The target is a deazaflavin-dependent nitroreductase family protein.

Target sequence: MDLKRWFYRDGRPNRVARVLDRATAGLYARGVAPNYLVTLRVRGRRTGKPVAVPLVMTVIDGERYLVSMLGEGSNWVRNVRAAAGEVTIRHGRDERVLLEEVVPRQRAPVLKEYLRRAPNARAHLPVAEDAPLVEFERVASRFPVFRVVSRAQP

Starting minibinder: MEELLDELVDIAEEAESPAAALFARSQLRNFREFVEDGEGSEEEAEEYLRDGLEDARQFKALFDGQ

Backbone model:
């Protein structure tokens, strides 16, 4: 079957276009500040083609981090691992970076700051925003965290 | 494959949470770009949709009942 012919048949492309053309500014205002929302682009592990994912960037002492809200089973995490951490991050401009996975015992401060920046994620993380750090440590292994490293840096 | 696409569009239209809606839209855009590239097989397209839909379902389940 020809995929383009299948996709552009009937009302299918119009419905998809209407959804994709909706304004997103109101969505950002309700859940996360625009300056913390980035687009991750990573090679799909099966197709080799780019996959784009909107993620909340967490910054602590100048270090940038990305958190998987879906945990270990998320497909974007699987793609990142298959790509050995090689991704592009877009926030105004494209930046080629390396994502280094943070070991579980070091994730808690990132998870706590993540929740502060993305309050709509509270139900996703089973820990209150104001909980002590030890509570974040208890669940840290369930939520992959990646540190963003510039590929030009040694 | 039509059922998978229909469900993903439904999630993108109907998700109450900004996080779920933004995610589902991203997956629809990924799929449209895959189709427009023209090099993929039907089997690859269905798998691409299924991966995106699985994640979108989870976002919706986590955020829309809040």
């Amino acid at each position: 079957m020809d995929l383009k012919r299948w996709f552009y048949r009937d009302g299918r492309p119009n419905r998809v276009a209407r959804v994709l053309d909706r304004a997103t500014a109101g969505l950002y205002a309700r859940g996360v500040a625009p300056n913390y929302l980035v687009t991750l682009r990573v090679r799909g592990r099966r197709t080799g083609k780019p996959v784009a994912v909107p993620l909340v960037m967490t910054v602590i002492d100048g270090e940038r981090y990305l958190v998987s809200m879906l945990g270990e089973g998320s497909n974007w995490v699987r793609n990142v691992r298959a790509a050995a951490g090689e991704v592009t991050i877009r926030h105004g401009r494209d930046e080629r970076v390396l994502l280094e996975e943070v070991v579980p015992r070091q994730r808690a401060p990132v998870l706590k700051e993540y929740l502060r920046r993305a309050p709509n994620a509270r139900a996703h993380l089973p820990v209150a925003e104001d909980a002590p750090l030890v509570e974040f440590e208890r669940v840290a292994s369930r939520f992959p965290v990646f540190r963003v490293v510039s590929r030009a840096q040694p | 494959m039509e059922e998978l696409l229909d469900e993903l569009v439904d999630i993108a239209e109907e998700a109450e949470s900004p996080a779920a809606a933004l995610f589902a839209r991203s997956q629809l855009r990924n799929f449209r770009e895959f189709v427009e590239d023209g090099e993929g097989s039907e089997e690859e397209a269905e798998e691409y949709l299924r991966d995106g839909l699985e994640d979108a379902r989870q976002f919706k389940a986590l955020f829309d009942g809040q």

Every structure and every shift in binding here comes from computation, not measurement.

## Trial 1: Positions 12, 18 and 23

Against the starting design, our first reference, the predicted outcome for Ala12Asn, Pro18Arg and Phe23Asn is a loss. Beforehand, Pro18 meets target Arg30, while Ala12 grazes target Val19 and Phe23 brushes target Val53 and Pro54. Afterward, the binder cannot be placed reliably; perhaps polar side chains suit those greasy spots poorly.

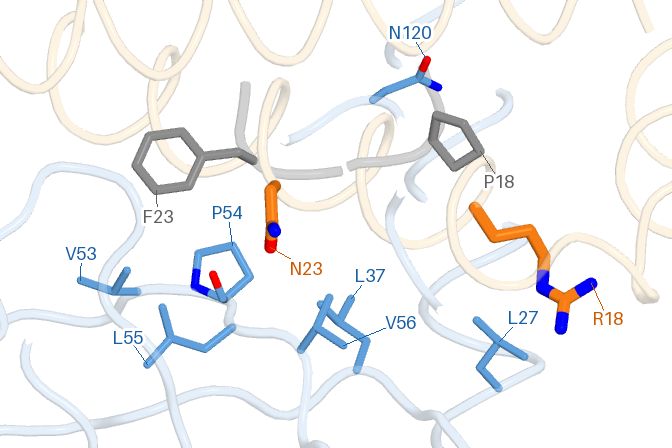
Phe23Asn and Pro18Arg, old side chains gray and new ones orange, with target Leu27, Val53 and Pro54 in blue. Here and below, any dashes link polar atoms that lie close in one sampled model; the text goes by what most predictions agree on, which may be fewer bonds.

## Trial 2: Positions 26, 41 and 51

Ser26Phe, Ser41Leu and Asp51Trp make predicted binding weaker. The original residues lie by target Pro54, Leu3 and Asn75, respectively. Added bulk may crowd the interface, but the new arrangement is too uncertain to tell.

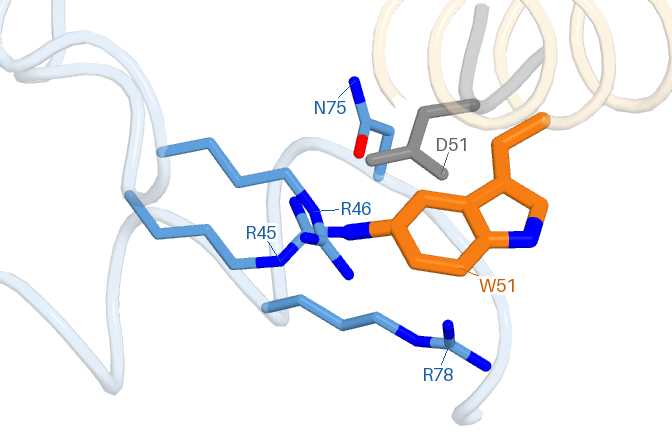
Asp51Trp with target Arg45, Arg46 and Asn75.

## Trial 3: Positions 30 and 55

Carrying Asn30Gln and Asp55Glu, the binder is expected to be weaker than the reference. Asn30 skims target Ala52, and Asp55 hydrogen-bonds to target Asn75, backbone included. We get no dependable new structure, but a longer side chain could misalign those bonds.

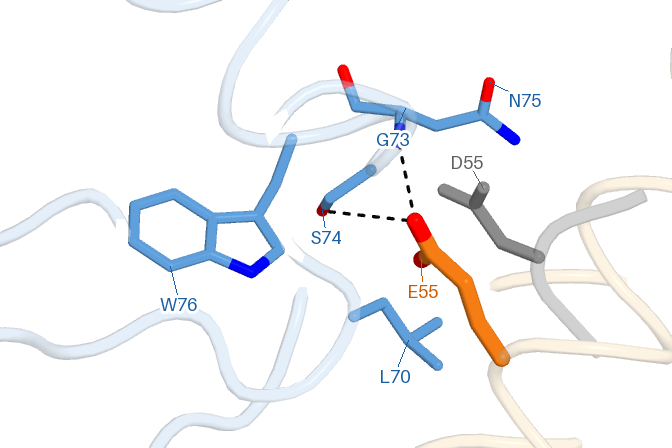
Asp55Glu with target Leu70, Asn75 and Trp76.

## Trial 4: Positions 19 and 62

For Ala19Glu with Leu62Ile, the computed outcome is a large gain. Where alanine has no lasting partner, Glu19 reaches target Val32 and hydrogen-bonds to target Asn120. Ile62 settles against target Met69, Leu70 and His124, which leucine only grazes. The polar bond, the snugger hydrophobic fit or both may be responsible. This becomes our reference.

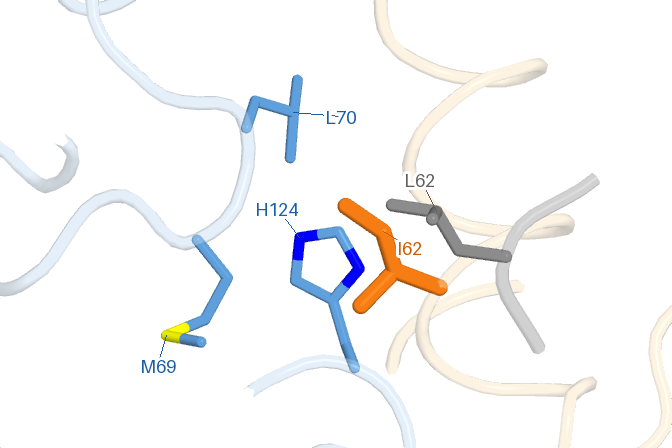
Leu62Ile with target Met69, Leu70 and His124.

## Trial 5: Positions 25, 32 and 48

Arg25Thr, Arg32Val and Tyr48Glu leave modelled binding about the same. Thr25 gives up a hydrogen bond to target Arg22's backbone but meets target Ala23, and Val32 loosens contact with target Phe7. Glu48 hydrogen-bonds to target Thr47 instead of target Pro50's backbone. These trades may cancel, and the reference stands.

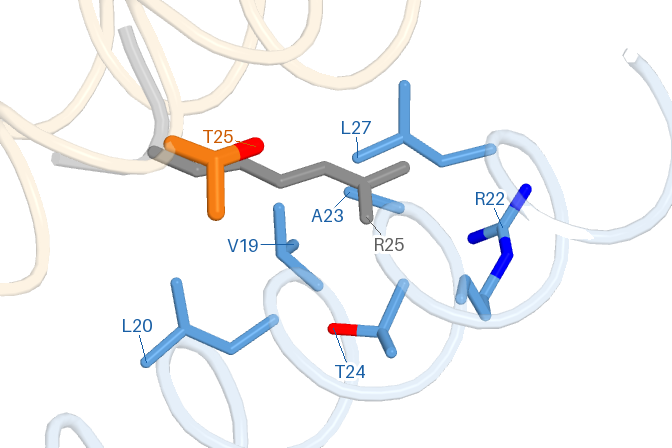
Arg25Thr with target Leu20, Arg22 and Ala23.

## Trial 6: Positions 22 and 23

With Leu22Glu and Phe23Lys, we have a far weaker predicted binder. The original pair covers target Leu27, Tyr28, Val53 and Pro54. No trustworthy placement emerges for the variant, plausibly because burying charges against this nonpolar patch is costly.

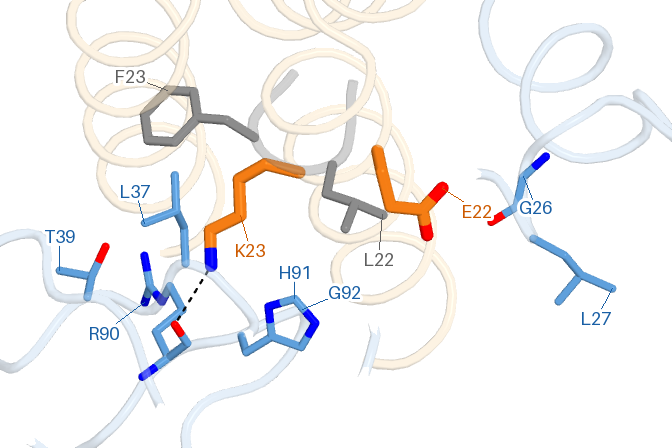
Leu22Glu and Phe23Lys with target Leu27, Leu37 and Arg90.

## Trial 7: Positions 44 and 48

Set against the reference, Glu44Ile with Tyr48Glu is a predicted wash, so neither is kept. Position 44 only skims target Thr47 either way. Glu48 gains a salt bridge to target Arg46, perhaps offsetting the lost contacts with target Pro50 and Val51.

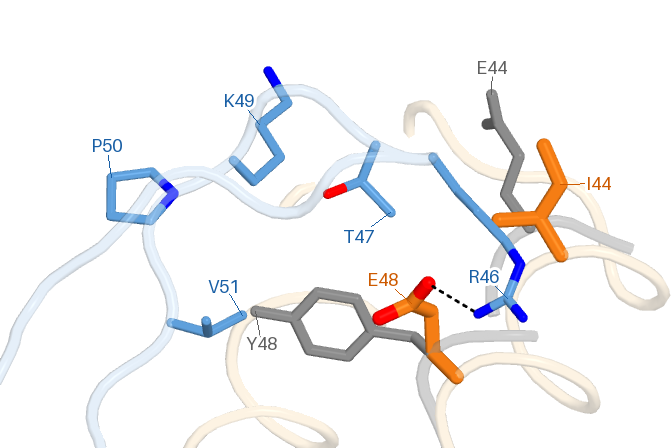
Tyr48Glu and Glu44Ile with target Arg46, Thr47 and Val51.

## Trial 8: Positions 62 and 65

Ile62Trp and Gly65Thr make computed binding much weaker. Ile62 fits against target Met69, Leu70 and His124, while Gly65 just reaches target Ala123. The new contacts are uncertain; tryptophan may be too large, or the binder's tail may need glycine's flexibility.

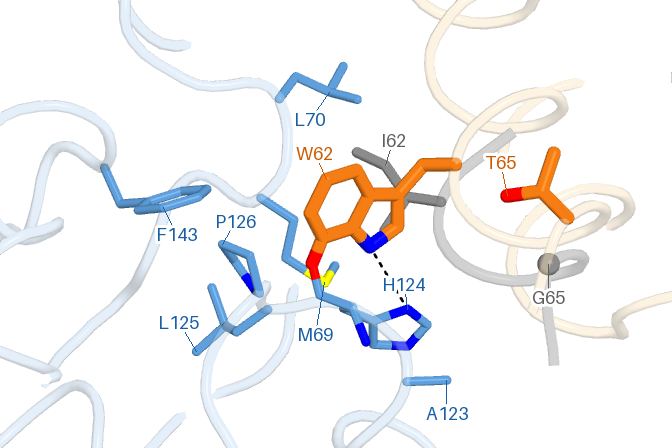
Ile62Trp and Gly65Thr with target Met69, Leu70, Ala123 and His124.

## Trial 9: Positions 12, 18 and 21

Carrying Ala12Val, Pro18Ile and Ala21Lys, the design is expected to bind far more weakly. Val12 rests on target Val19, and Ile18 retains proline's contacts with target Leu27 and Val32, though not Tyr28. Lys21 brings positive charge near target Arg30, so repulsion is a reasonable suspect, though it isn't tested alone.

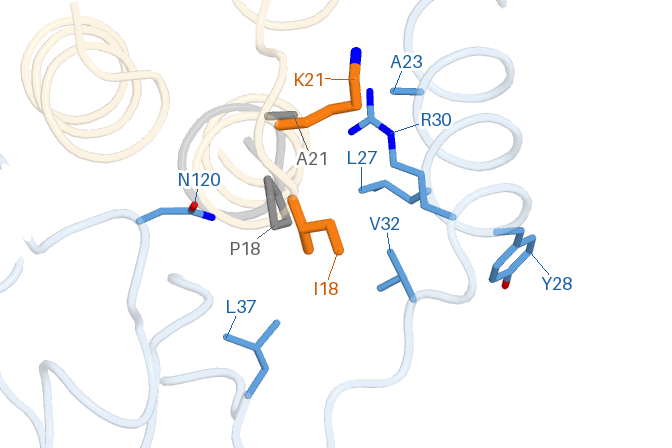
Pro18Ile and Ala21Lys with target Leu27, Arg30 and Val32.

## Trial 10: Positions 32 and 35

The modelled result for Arg32Trp and Val35Ile is roughly a tie. Trp32 extends beyond target Phe7 to Pro13, Val16, Ala17 and Leu20, and hydrogen-bonds to target Tyr8. Ile35 keeps valine's partners, target Leu3, Lys4 and Phe7. The contacts don't explain why broader coverage earns nothing. The reference stays.

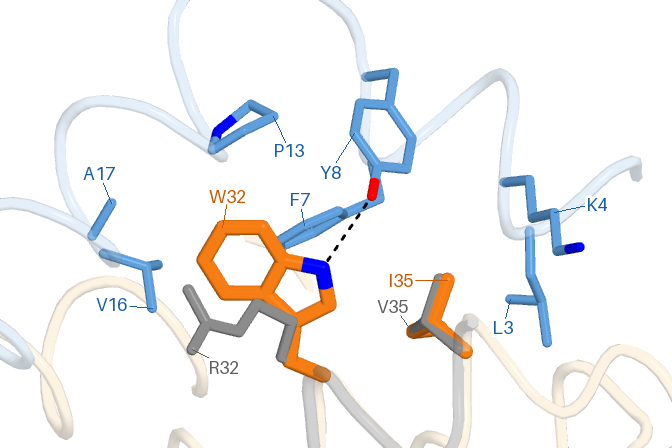
Arg32Trp and Val35Ile with target Leu3, Phe7, Tyr8 and Val16.

## Trial 11: Positions 18, 42 and 58

Pro18Ile, Glu42Trp and Gln58Gly strengthen predicted binding. Ile18 adds target Thr24 to proline's partners. Trp42 lies against target Met1, Leu3 and Trp6, where glutamate has no steady hold, while Gly58 largely lets go of target Leu70. Extra hydrophobic burial probably outweighs that loss, and all three edits enter the reference.

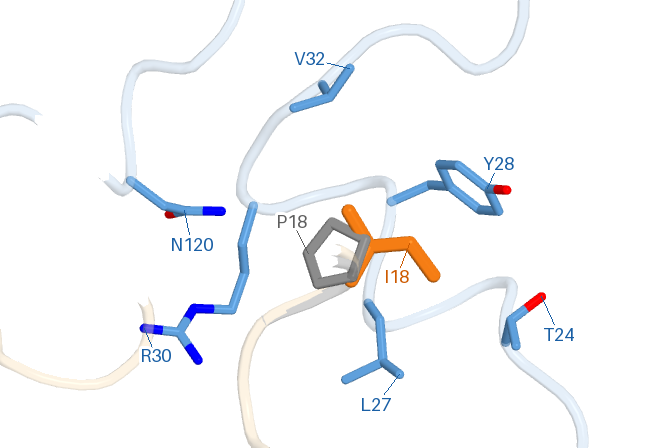
Pro18Ile with target Thr24, Leu27, Tyr28 and Val32.

## Trial 12: Positions 51 and 66

With Asp51Tyr and Gln66Thr, the binder is predicted to roughly match the reference. Tyr51 replaces salt bridges to target Arg45 and Arg46 with packing against them, apparently a fair exchange. Position 66 has no stable partner in either form. Neither edit is retained.

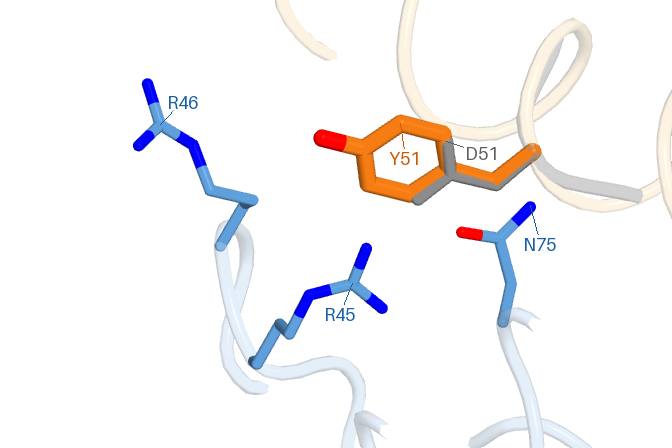
Asp51Tyr with target Arg45, Arg46 and Asn75.

## Trial 13: Positions 2, 17 and 48

For Glu2Gln, Ser17Thr and Tyr48Glu, the computed outcome is a gain. Gln2 swaps a salt bridge with target Arg12 for a hydrogen bond and meets target Trp6. Thr17 firms up contact with target Asn120, and Glu48 leaves target Pro50 and Val51 to hydrogen-bond with Thr47. Tyr48Glu appears in earlier ties, so its companions may matter more. All three join the reference.

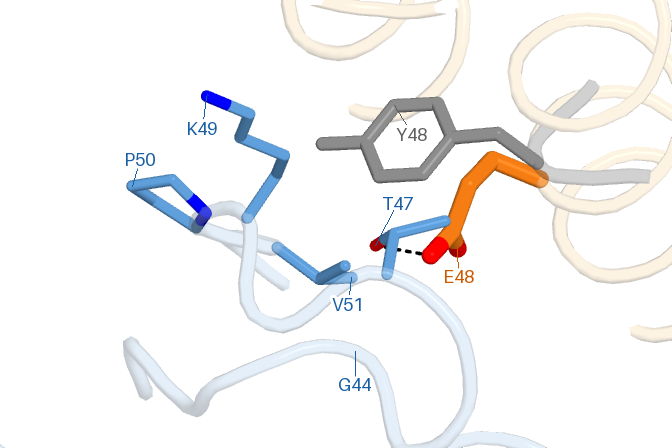
Tyr48Glu with target Thr47, Pro50 and Val51.

## Trial 14: Positions 18, 48 and 55

Ile18Glu, Glu48Ala and Asp55Thr weaken modelled binding sharply. In the reference, Ile18 leans on target Leu27 and Tyr28, Glu48 hydrogen-bonds to target Thr47, and Asp55 to the backbone of target Asn75 and Trp76. The variant's position is unresolved; buried charge and broken hydrogen bonds could both contribute.

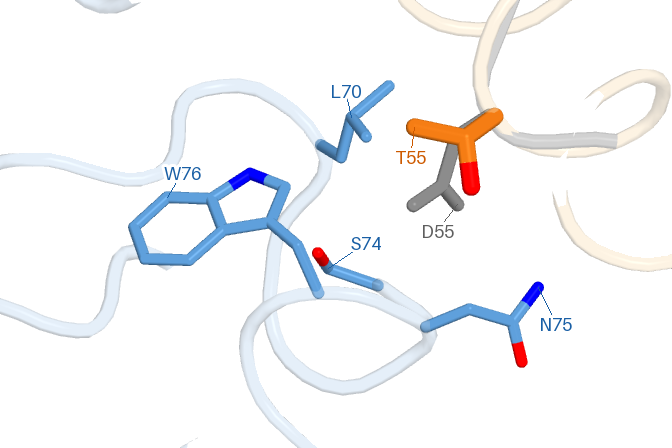
Asp55Thr, overlaid on the reference's pose, with target Leu70, Asn75 and Trp76.

## Trial 15: Positions 48 and 54

Carrying Glu48Ile and Glu54Lys, the binder is expected to be weaker. Ile48 still touches target Thr47 but loses the hydrogen bond. Lys54 exchanges a bond to target Asn75 for one to target Gly73's backbone, and sits near target Arg78, which may repel it.

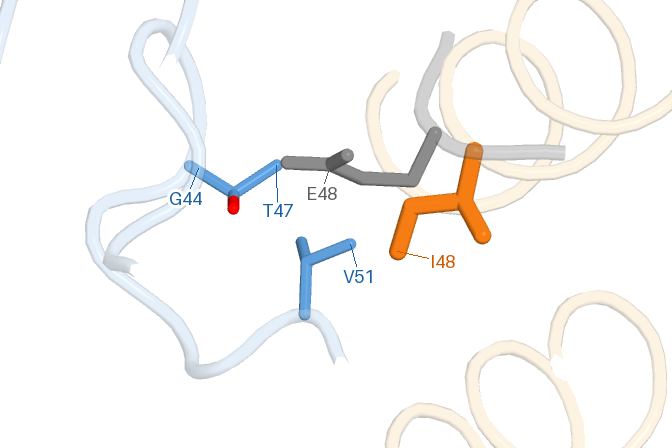
Glu48Ile with target Gly44, Thr47 and Val51.

## Trial 16: Positions 21 and 32

Compared with the reference, Ala21Phe with Arg32Val is a predicted draw. Where alanine brushes target Leu27, Phe21 spans target Val19, Arg22, Thr24 and Leu27, and Val32 keeps arginine's contact with target Phe7. Binder Arg25 loses its hold on target Arg22, possibly cancelling any benefit. The reference is unchanged.

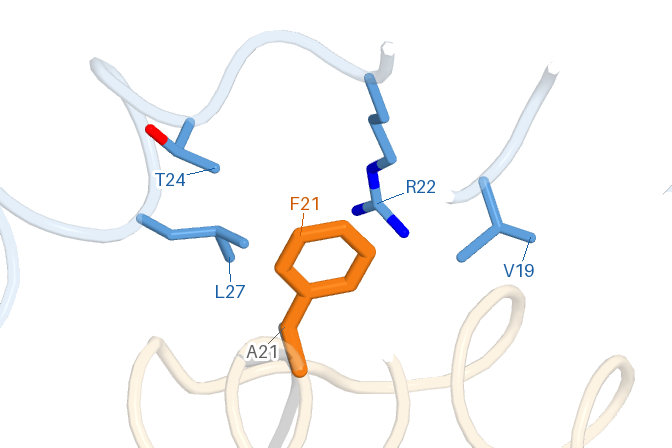
Ala21Phe with target Val19, Arg22, Thr24 and Leu27.

## What this target wants

The best design comes from trial 13 and is predicted to bind far better than the start. It carries Glu2Gln, Ser17Thr, Pro18Ile, Ala19Glu, Glu42Trp, Tyr48Glu, Gln58Gly and Leu62Ile.

Final sequence: MQELLDELVDIAEEAETIEAALFARSQLRNFREFVEDGEGSWEEAEEELRDGLEDARGFKAIFDGQ

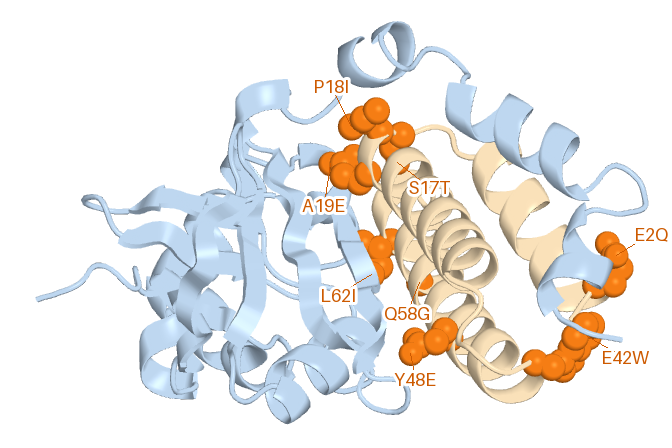
The final complex, target pale blue and binder pale orange, with side chains that differ from the start as orange spheres.

Because the edits come in groups, our lessons about single positions are inferences. The predictions favor hydrophobic binder residues at 18, 22 and 23, against target Leu27, Tyr28, Val53 and Pro54. They also favor tryptophan at 42, beside target Leu3 and Trp6, and isoleucine at 62, against target Met69, Leu70 and His124.

On the polar side, they favor binder Thr17 and Glu19 at target Asn120, binder Gln2 at target Arg12, and a short aspartate at 55 for target Asn75 and Trp76. Binder positions 32, 48 and 51 allow some choice: arginine, valine or tryptophan at 32, tyrosine or glutamate at 48, and aspartate or tyrosine at 51.

The predictions disfavor charge at binder positions 18, 22 and 23, tryptophan at 62, and lysines near target Arg30 or Arg78. And as Trp32 and Phe21 on the binder suggest, covering more of the target need not improve predicted binding.